Side-chain substitutions in a minibinder against a DUF3227 protein

The target was a DUF3227 domain-containing protein from the TACK group: MNEMLDAVDRIVLEAIDEALSILGDKGRESIYYFIEREYLIEKEDIPSNLKKFSDCLHLIFGIGSNVIERHIINTLKKKANVEVKLDDDLDFVESMEIVKGIIRKKVSMT

The starting design was a 91-residue minibinder: MKKPPYYFFEFLLDDFDHFAKFFVKEFYEDLRKRGGDSRREALELALQTVDRFLRFFERHLADEGDEELLERLRRMLRIVEEALRELERKE

Predicted complex (target, then binder):
Amino acid sequence: MNEMLDAVDRIVLEAIDEALSILGDKGRESIYYFIEREYLIEKEDIPSNLKKFSDCLHLIFGIGSNVIERHIINTLKKKANVEVKLDDDLDFVESMEIVKGIIRKKVSMT
Amino acid sequence: MKKPPYYFFEFLLDDFDHFAKFFVKEFYEDLRKRGGDSRREALELALQTVDRFLRFFERHLADEGDEELLERLRRMLRIVEEALRELERKE
């Protein structure tokens, strides 16, 4: 039986991957390595573990995690062609779930 | 044998300037959105971010015993932390 990956989660993972490229390929790989080692979350499971992912970014970058998280959200909106106005005070998980919900609705309409 | 990816850290050291400039730029724009316009504050926040990131890797490298890379990392930390102390002086 061939299992299809959740289309929404695939788009989210692509956005995270693209956004983290600001650290360079090796910087990005080291982030995934530490997330897997520290939180036991494989890269492919990040879209379903966004709170733990955010906690890990905060551990690594401190206040700078806010910048990384905003970059991820903006990259996701761009990749999925989602134009939604998000309150600047929403946390990362809330913002990502709103965008994921919009993407899920768009995918189900096709 | 499980080895930390310390060769990723060597890459980071080579690209440090680009890495630090990204955070300075992003913090500056974030402060501008909130009505701030302090390049000093943006630099301070960026250096704090870099310092935290480097300390994360220092913890990792200390467990693996690569003394030369660890010394290079600690030299960078001293530079970053000295820069932070200079910014914390008045004005």
């Amino acid at each position: 039986m061939n299992e299809m990956l959740d289309a929404v989660d695939r788009i989210v993972l692509e956005a995270i991957d693209e956004a983290l490229s600001i650290l360079g390929d090796k910087g990005r790989e080291s982030i995934y390595y530490f997330i897997e080692r520290e939180y036991l979350i494989e890269k492919e499971d990040i879209p379903s573990n966004l709170k733990k992912f955010s906690d890990c970014l905060h551990l690594i970058f401190g206040i700078g995690s806010n910048v990384i998280e905003r970059h991820i959200i903006n990259t996701l909106k761009k990749k999925a062609n989602v134009e939604v106005k998000l309150d600047d005070d929403l946390d990362f998980v809330e913002s990502m779930e709103i965008v994921k919900g919009i993407i899920r609705k768009k995918v189900s309409m096709t | 044998m499980k080895k930390p990816p310390y060769y990723f850290f060597e890459f980071l050291l080579d690209d440090f300037d680009h890495f630090a400039k990204f955070f300075v730029k992003e913090f500056y724009e974030d402060l501008r959105k909130r009505g701030g316009d302090s390049r000093r504050e943006a630099l301070e926040l960026a250096l704090q971010t870099v310092d935290r990131f480097l300390r994360f890797f220092e913890r990792h490298l200390a467990d693996e015993g690569d003394e030369e890379l660890l010394e290079r990392l600690r030299r960078m930390l001293r530079i970053v932390e000295e820069a932070l102390r200079e910014l914390e002086r008045k004005e």

The site was mostly helical and covered two stretches of the target, roughly I22 to R37 and H58 to H71. It offered hydrophobic side chains, several glycines and the charged R37 and R70, and the binder faced it with its first two helices. All structures and binding outcomes here were computed, with no experiment behind them. Each candidate was built on the best design so far, called the baseline, and compared with it.

The first candidate combined binder substitutions F8Y, T49D and R52L, and its predicted affinity was far lower. F8 had rested on target K26, E29 and S30, while T49 and R52 had lain against target F61 and hydrogen-bonded to nearby backbone. No reliable pose emerged, and no single substitution could be blamed.

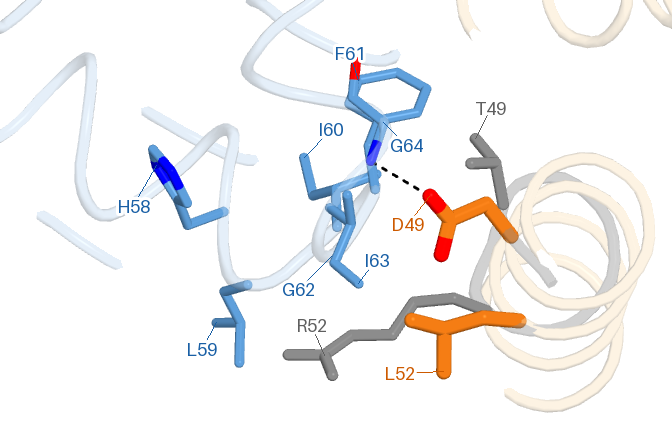
T49D and R52L beside target H58 to G64, with old side chains gray, new ones orange and target residues blue. Throughout, dashed lines are the polar contacts of just the one model drawn; the description keeps to bonds found in a majority of the models.

F57L with H60F was computed to be positive for binding. In helix 2, position 57 lost a glancing contact with target S30, while position 60 moved from target F34 to Y33 and R37. A phenyl ring plausibly suited the aromatic face and arginine stem there, although neither substitution was tested alone. The pair entered the baseline.

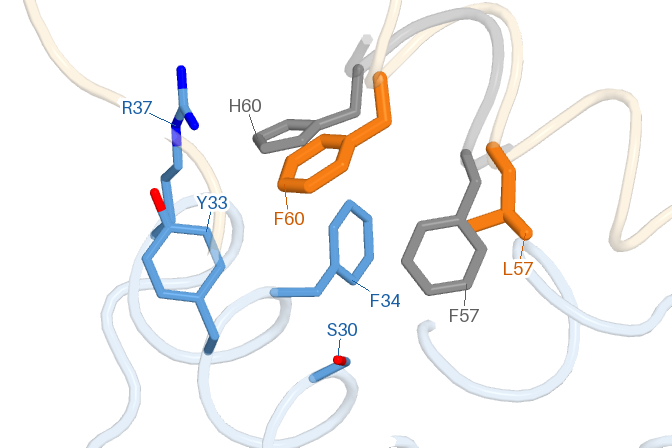
H60F and F57L with target S30, Y33, F34 and R37.

When T49D was introduced alone, predicted binding was greatly weakened, with no dependable pose. The helix 2 threonine had packed against target F61 and G64 and hydrogen-bonded to the G64 backbone. Burying a carboxylate in so close a fit was probably costly.

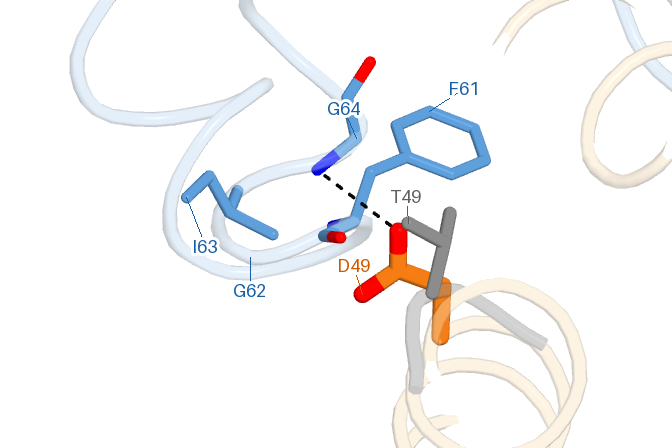
T49D beside target F61 to G64.

The sequence containing A20V, F22W and T49D was predicted to bind far more loosely and found no trustworthy pose. In helix 1, A20 had made no lasting contact, and F22 had lain on target I22 and V67. Since T49D was damaging alone, little could be learned about its companions.

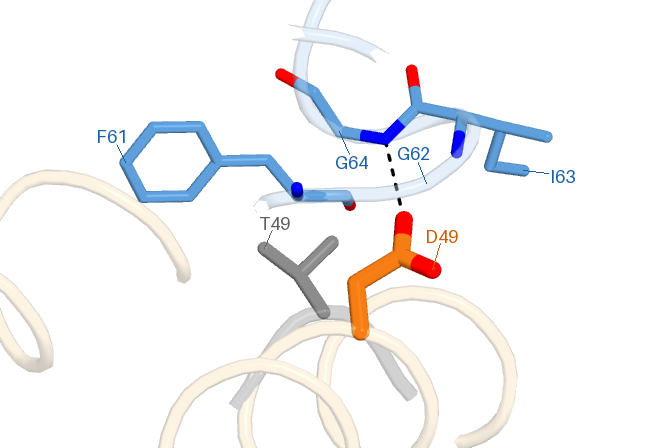
T49D with target F61, G62, I63 and G64.

With K3R and D30H, modelled binding deteriorated. Loop position 3 lost a faint contact with target Y33, and H30 in helix 1 only grazed target R70, where aspartate had formed a salt bridge. Binder F11 also left target K26. The lost charge pair was a likely, though unisolated, cause.

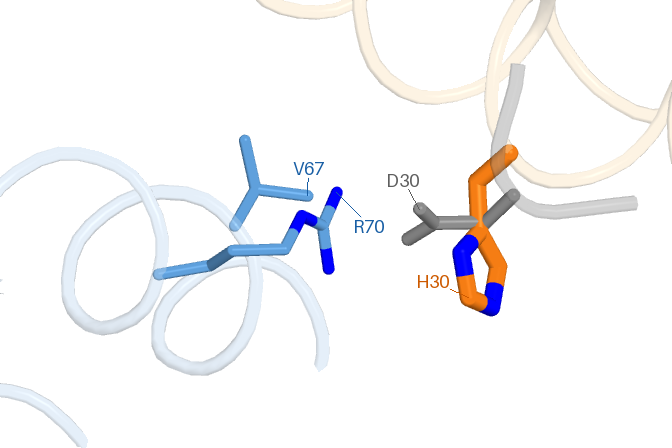
D30H near target V67 and R70.

For R52K with F56W, predicted affinity was similar, and the baseline stood. Lysine still lay on target F61 and G62 but lacked arginine's hydrogen bonds to the backbone of target H58 and L59. Tryptophan kept target F34 and I60 and added S30 and I31, so a gain may have offset a loss.

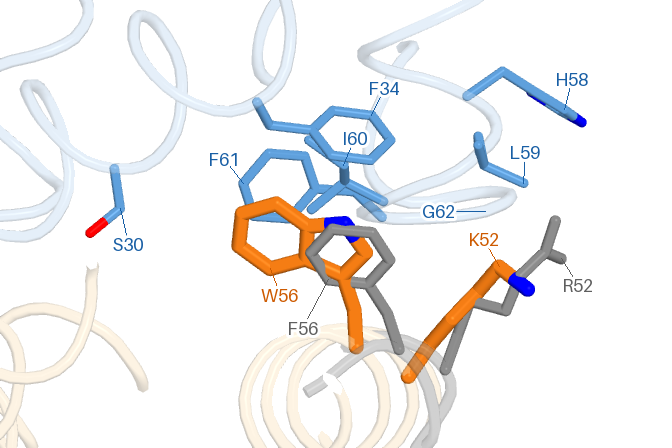
R52K and F56W with target S30, F34 and H58 to G62.

T49K with F60Y was computed to be strongly negative for binding. Without a reliable pose, the contacts of F60 with target Y33 and R37 could not be compared. Both charges had now fared badly at position 49, suggesting a need for something small and neutral, though tyrosine's share remained unknown.

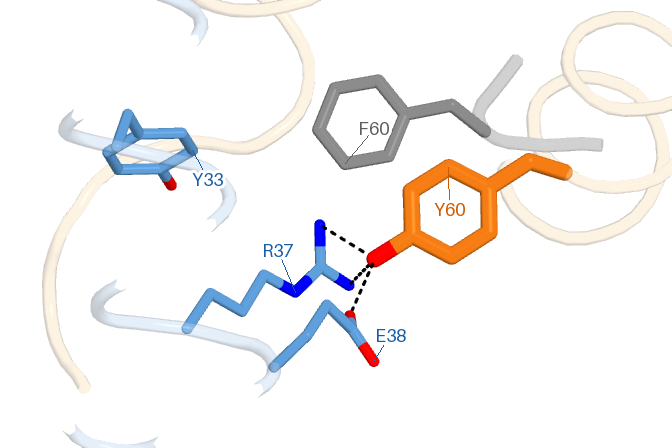
F60Y near target Y33, R37 and E38.

When F11A and F19G were introduced, predicted binding was weakened. These helix 1 rings had covered target L23, with F11 also reaching G24 and K26, and F19 reaching F61. Alanine made no lasting contact, and glycine merely brushed target I22. The binder shifted and T49 lost its hydrogen bond, plausibly for want of hydrophobic support.

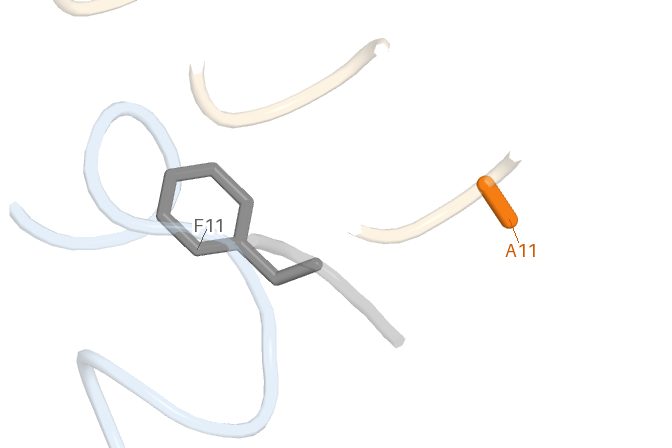
F11A, with the old binder laid onto the new pose and no target residue close enough to draw.

The sequence containing L45V was predicted to bind much more loosely, with no credible pose. L45 in helix 2 had only grazed target I63, so contacts did not explain the result. Valine's shorter, branched side chain may have disturbed the binder's own packing.

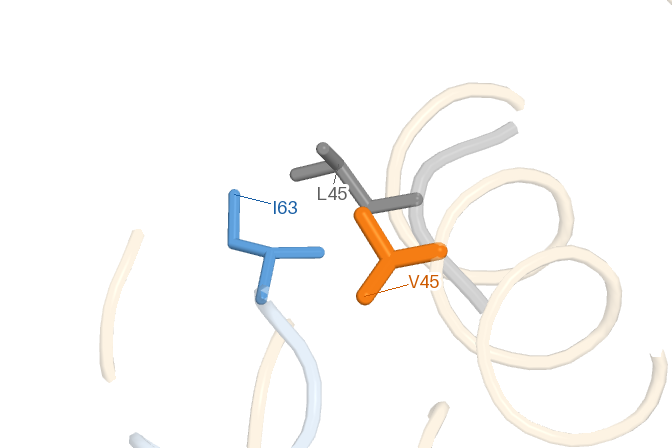
L45V beside target I63.

With K3L and T49D, modelled binding deteriorated sharply, again leaving no dependable pose. K3 had scarcely reached target Y33, and the aspartate, replacing the threonine against target F61 and G64, was enough to account for the loss.

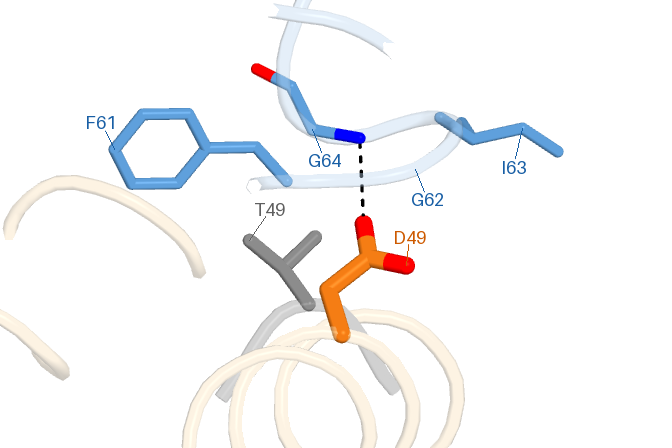
T49D against the target segment F61 to G64.

For F22W, F23L and F53Y together, predicted affinity was higher. W22 kept target I22 and V67 and extended to I68 and H71, while the binder's L23 gave up target G64 and I68 and only brushed V67. Y53 in helix 2 added target L23 to its contacts with I60 and F61, and binder F19 gained target I22 and I68. The smaller leucine may have made room for neighbouring rings, but credit belonged to the set, which joined the baseline.

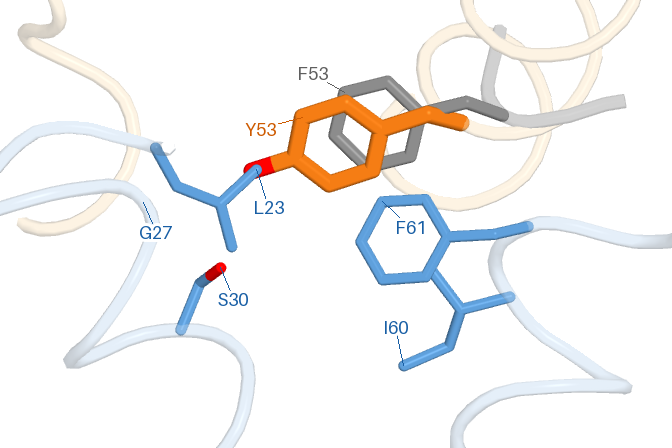
F53Y with target L23, G27, S30, I60 and F61.

P5L with F19G was computed to be strongly negative for binding. The binder's loop lost its contact with target Y33, and glycine could not replace a ring packed among target I22, L23, F61 and I68. The pose moved, breaking the T49 hydrogen bond and a salt bridge from binder E26 to target R70.

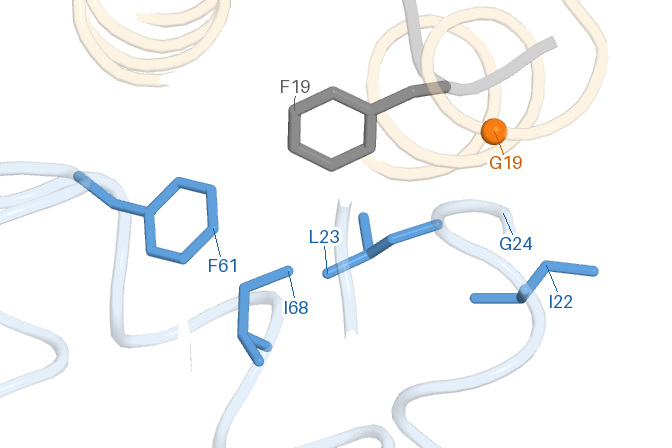
F19G with target I22, L23, G24, F61 and I68.

When F16V was introduced, predicted binding improved, and the substitution was carried forward. Neither side chain at this helix 1 position made lasting contact with the target. Elsewhere, binder D63 gained a salt bridge to target R37 and binder F8 left target Y33, so the benefit was presumably indirect.

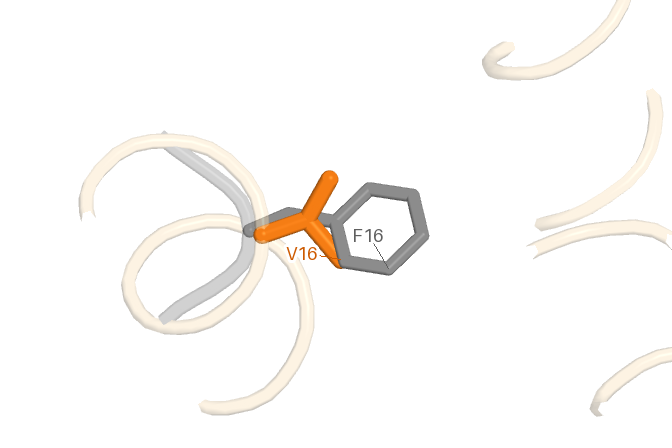
F16V, with no target residue close enough to draw.

The sequence containing F19G and R52L was predicted to bind far more loosely. Besides the missing ring at position 19, leucine only skimmed target I60, F61 and G62 and could not reproduce arginine's hydrogen bond to the target L59 backbone. Their separate costs were unresolved.

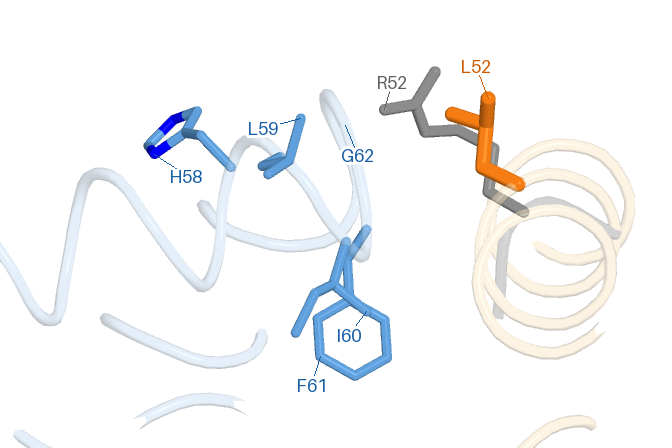
R52L beside target H58 to G62.

With D15E and F19G, modelled binding deteriorated sharply. Position 15 in helix 1 lost faint contacts with target L23 to D25, and G19 hardly reached target I22 and L23. Binder E26 and D63 lost their salt bridges and F60 left target R37, suggesting widespread loosening.

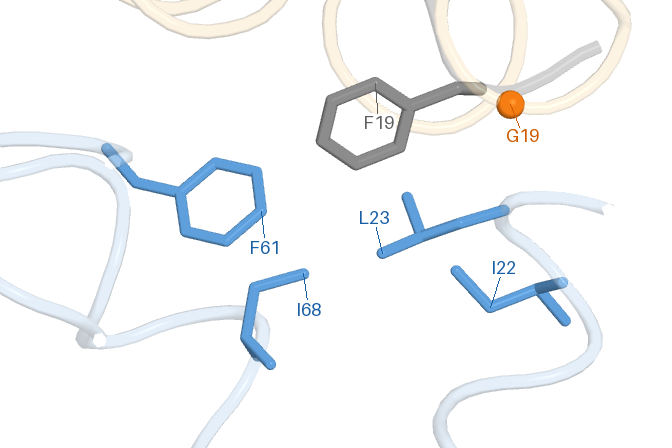
F19G near target I22, L23, F61 and I68.

For D15E with A83V, predicted affinity was similar, and neither was kept. The longer glutamate settled on target G24, binder F27 left target I63, and position 83 in helix 3 stayed out of contact. This pointed to F19G as the previous candidate's problem.

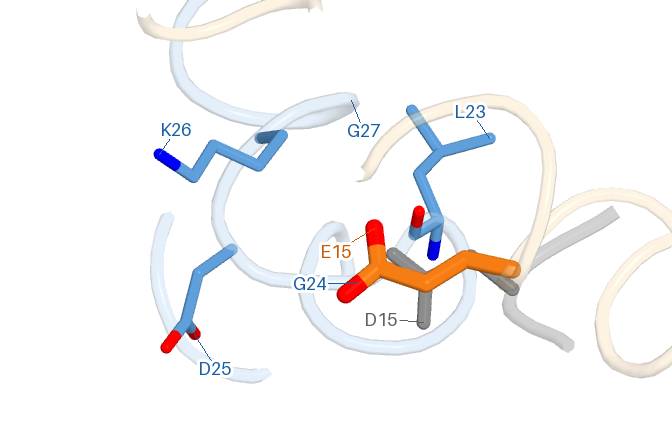
D15E beside target L23 to G27.

F19G alone was computed to be strongly negative for binding. Packing against target I22, L23, F61 and I68 dwindled to a graze of I22, and binder E26 lost its salt bridge to target R70. Glycine probably left a cavity between the target's two stretches, and may also have loosened helix 1.

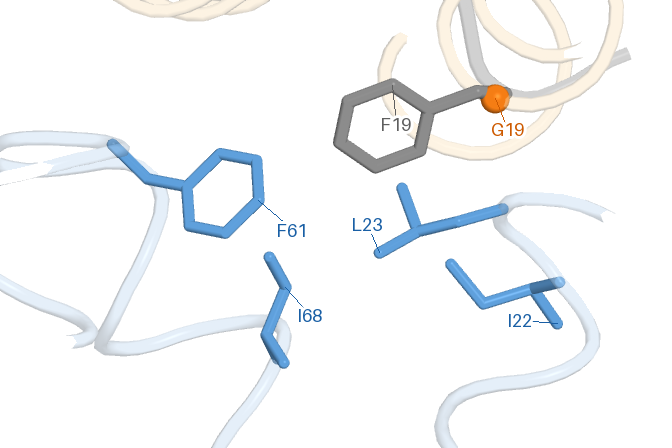
F19G amid target I22, L23, F61 and I68.

When F60D was introduced, predicted binding was essentially unchanged, so the baseline stayed. Packing on target Y33, F34 and R37 gave way to a salt bridge with R37, while binder D63 lost its own. This position apparently accepted either a ring or an acid.

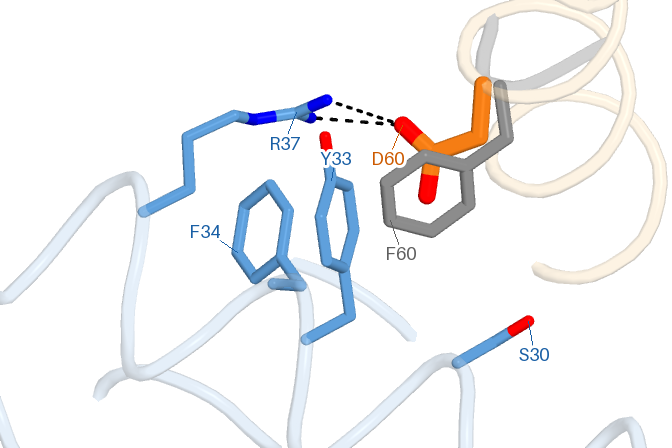
F60D with target S30, Y33, F34 and R37.

The best design carried F16V, F22W, F23L, F53Y, F57L and H60F, and was predicted to bind far better than the start, with a confidently modelled interface: MKKPPYYFFEFLLDDVDHFAKWLVKEFYEDLRKRGGDSRREALELALQTVDRYLRFLERFLADEGDEELLERLRRMLRIVEEALRELERKE

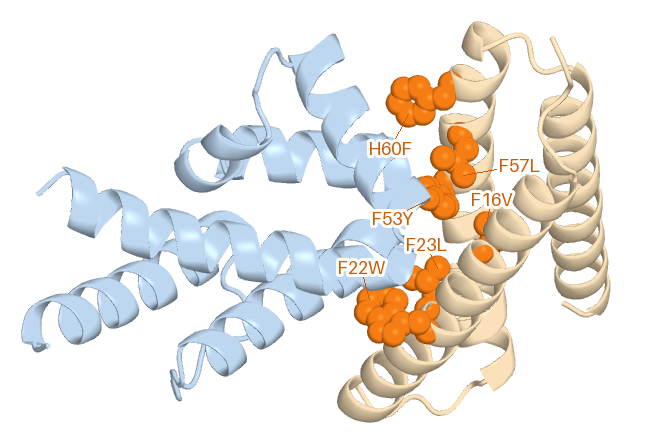
The final complex, with the target pale blue, the binder pale orange and side chains that differ from the start as orange spheres.

The predictions favored a binder that covered this target's hydrophobic centre with aromatic rings. F19, among target I22, L23, F61 and I68, had the clearest support. W22 reached target V67 and H71, F27 lay over target I63 and G64, Y53 met target L23 and F61, and F56 covered target F34 and I60, although these were not tested singly. Near target F61, the models favored small, neutral T49 and a long, basic side chain at 52, along with leucine at 45 and valine over phenylalanine at 16.

Around that centre, the favored design paired binder E26 and D30 with target R70 and binder D63 with target R37, while position 60 took phenylalanine or aspartate. The predictions argued most strongly against a charge at 49, glycine at 19 and valine at 45, and more tentatively against removing the acid at 30.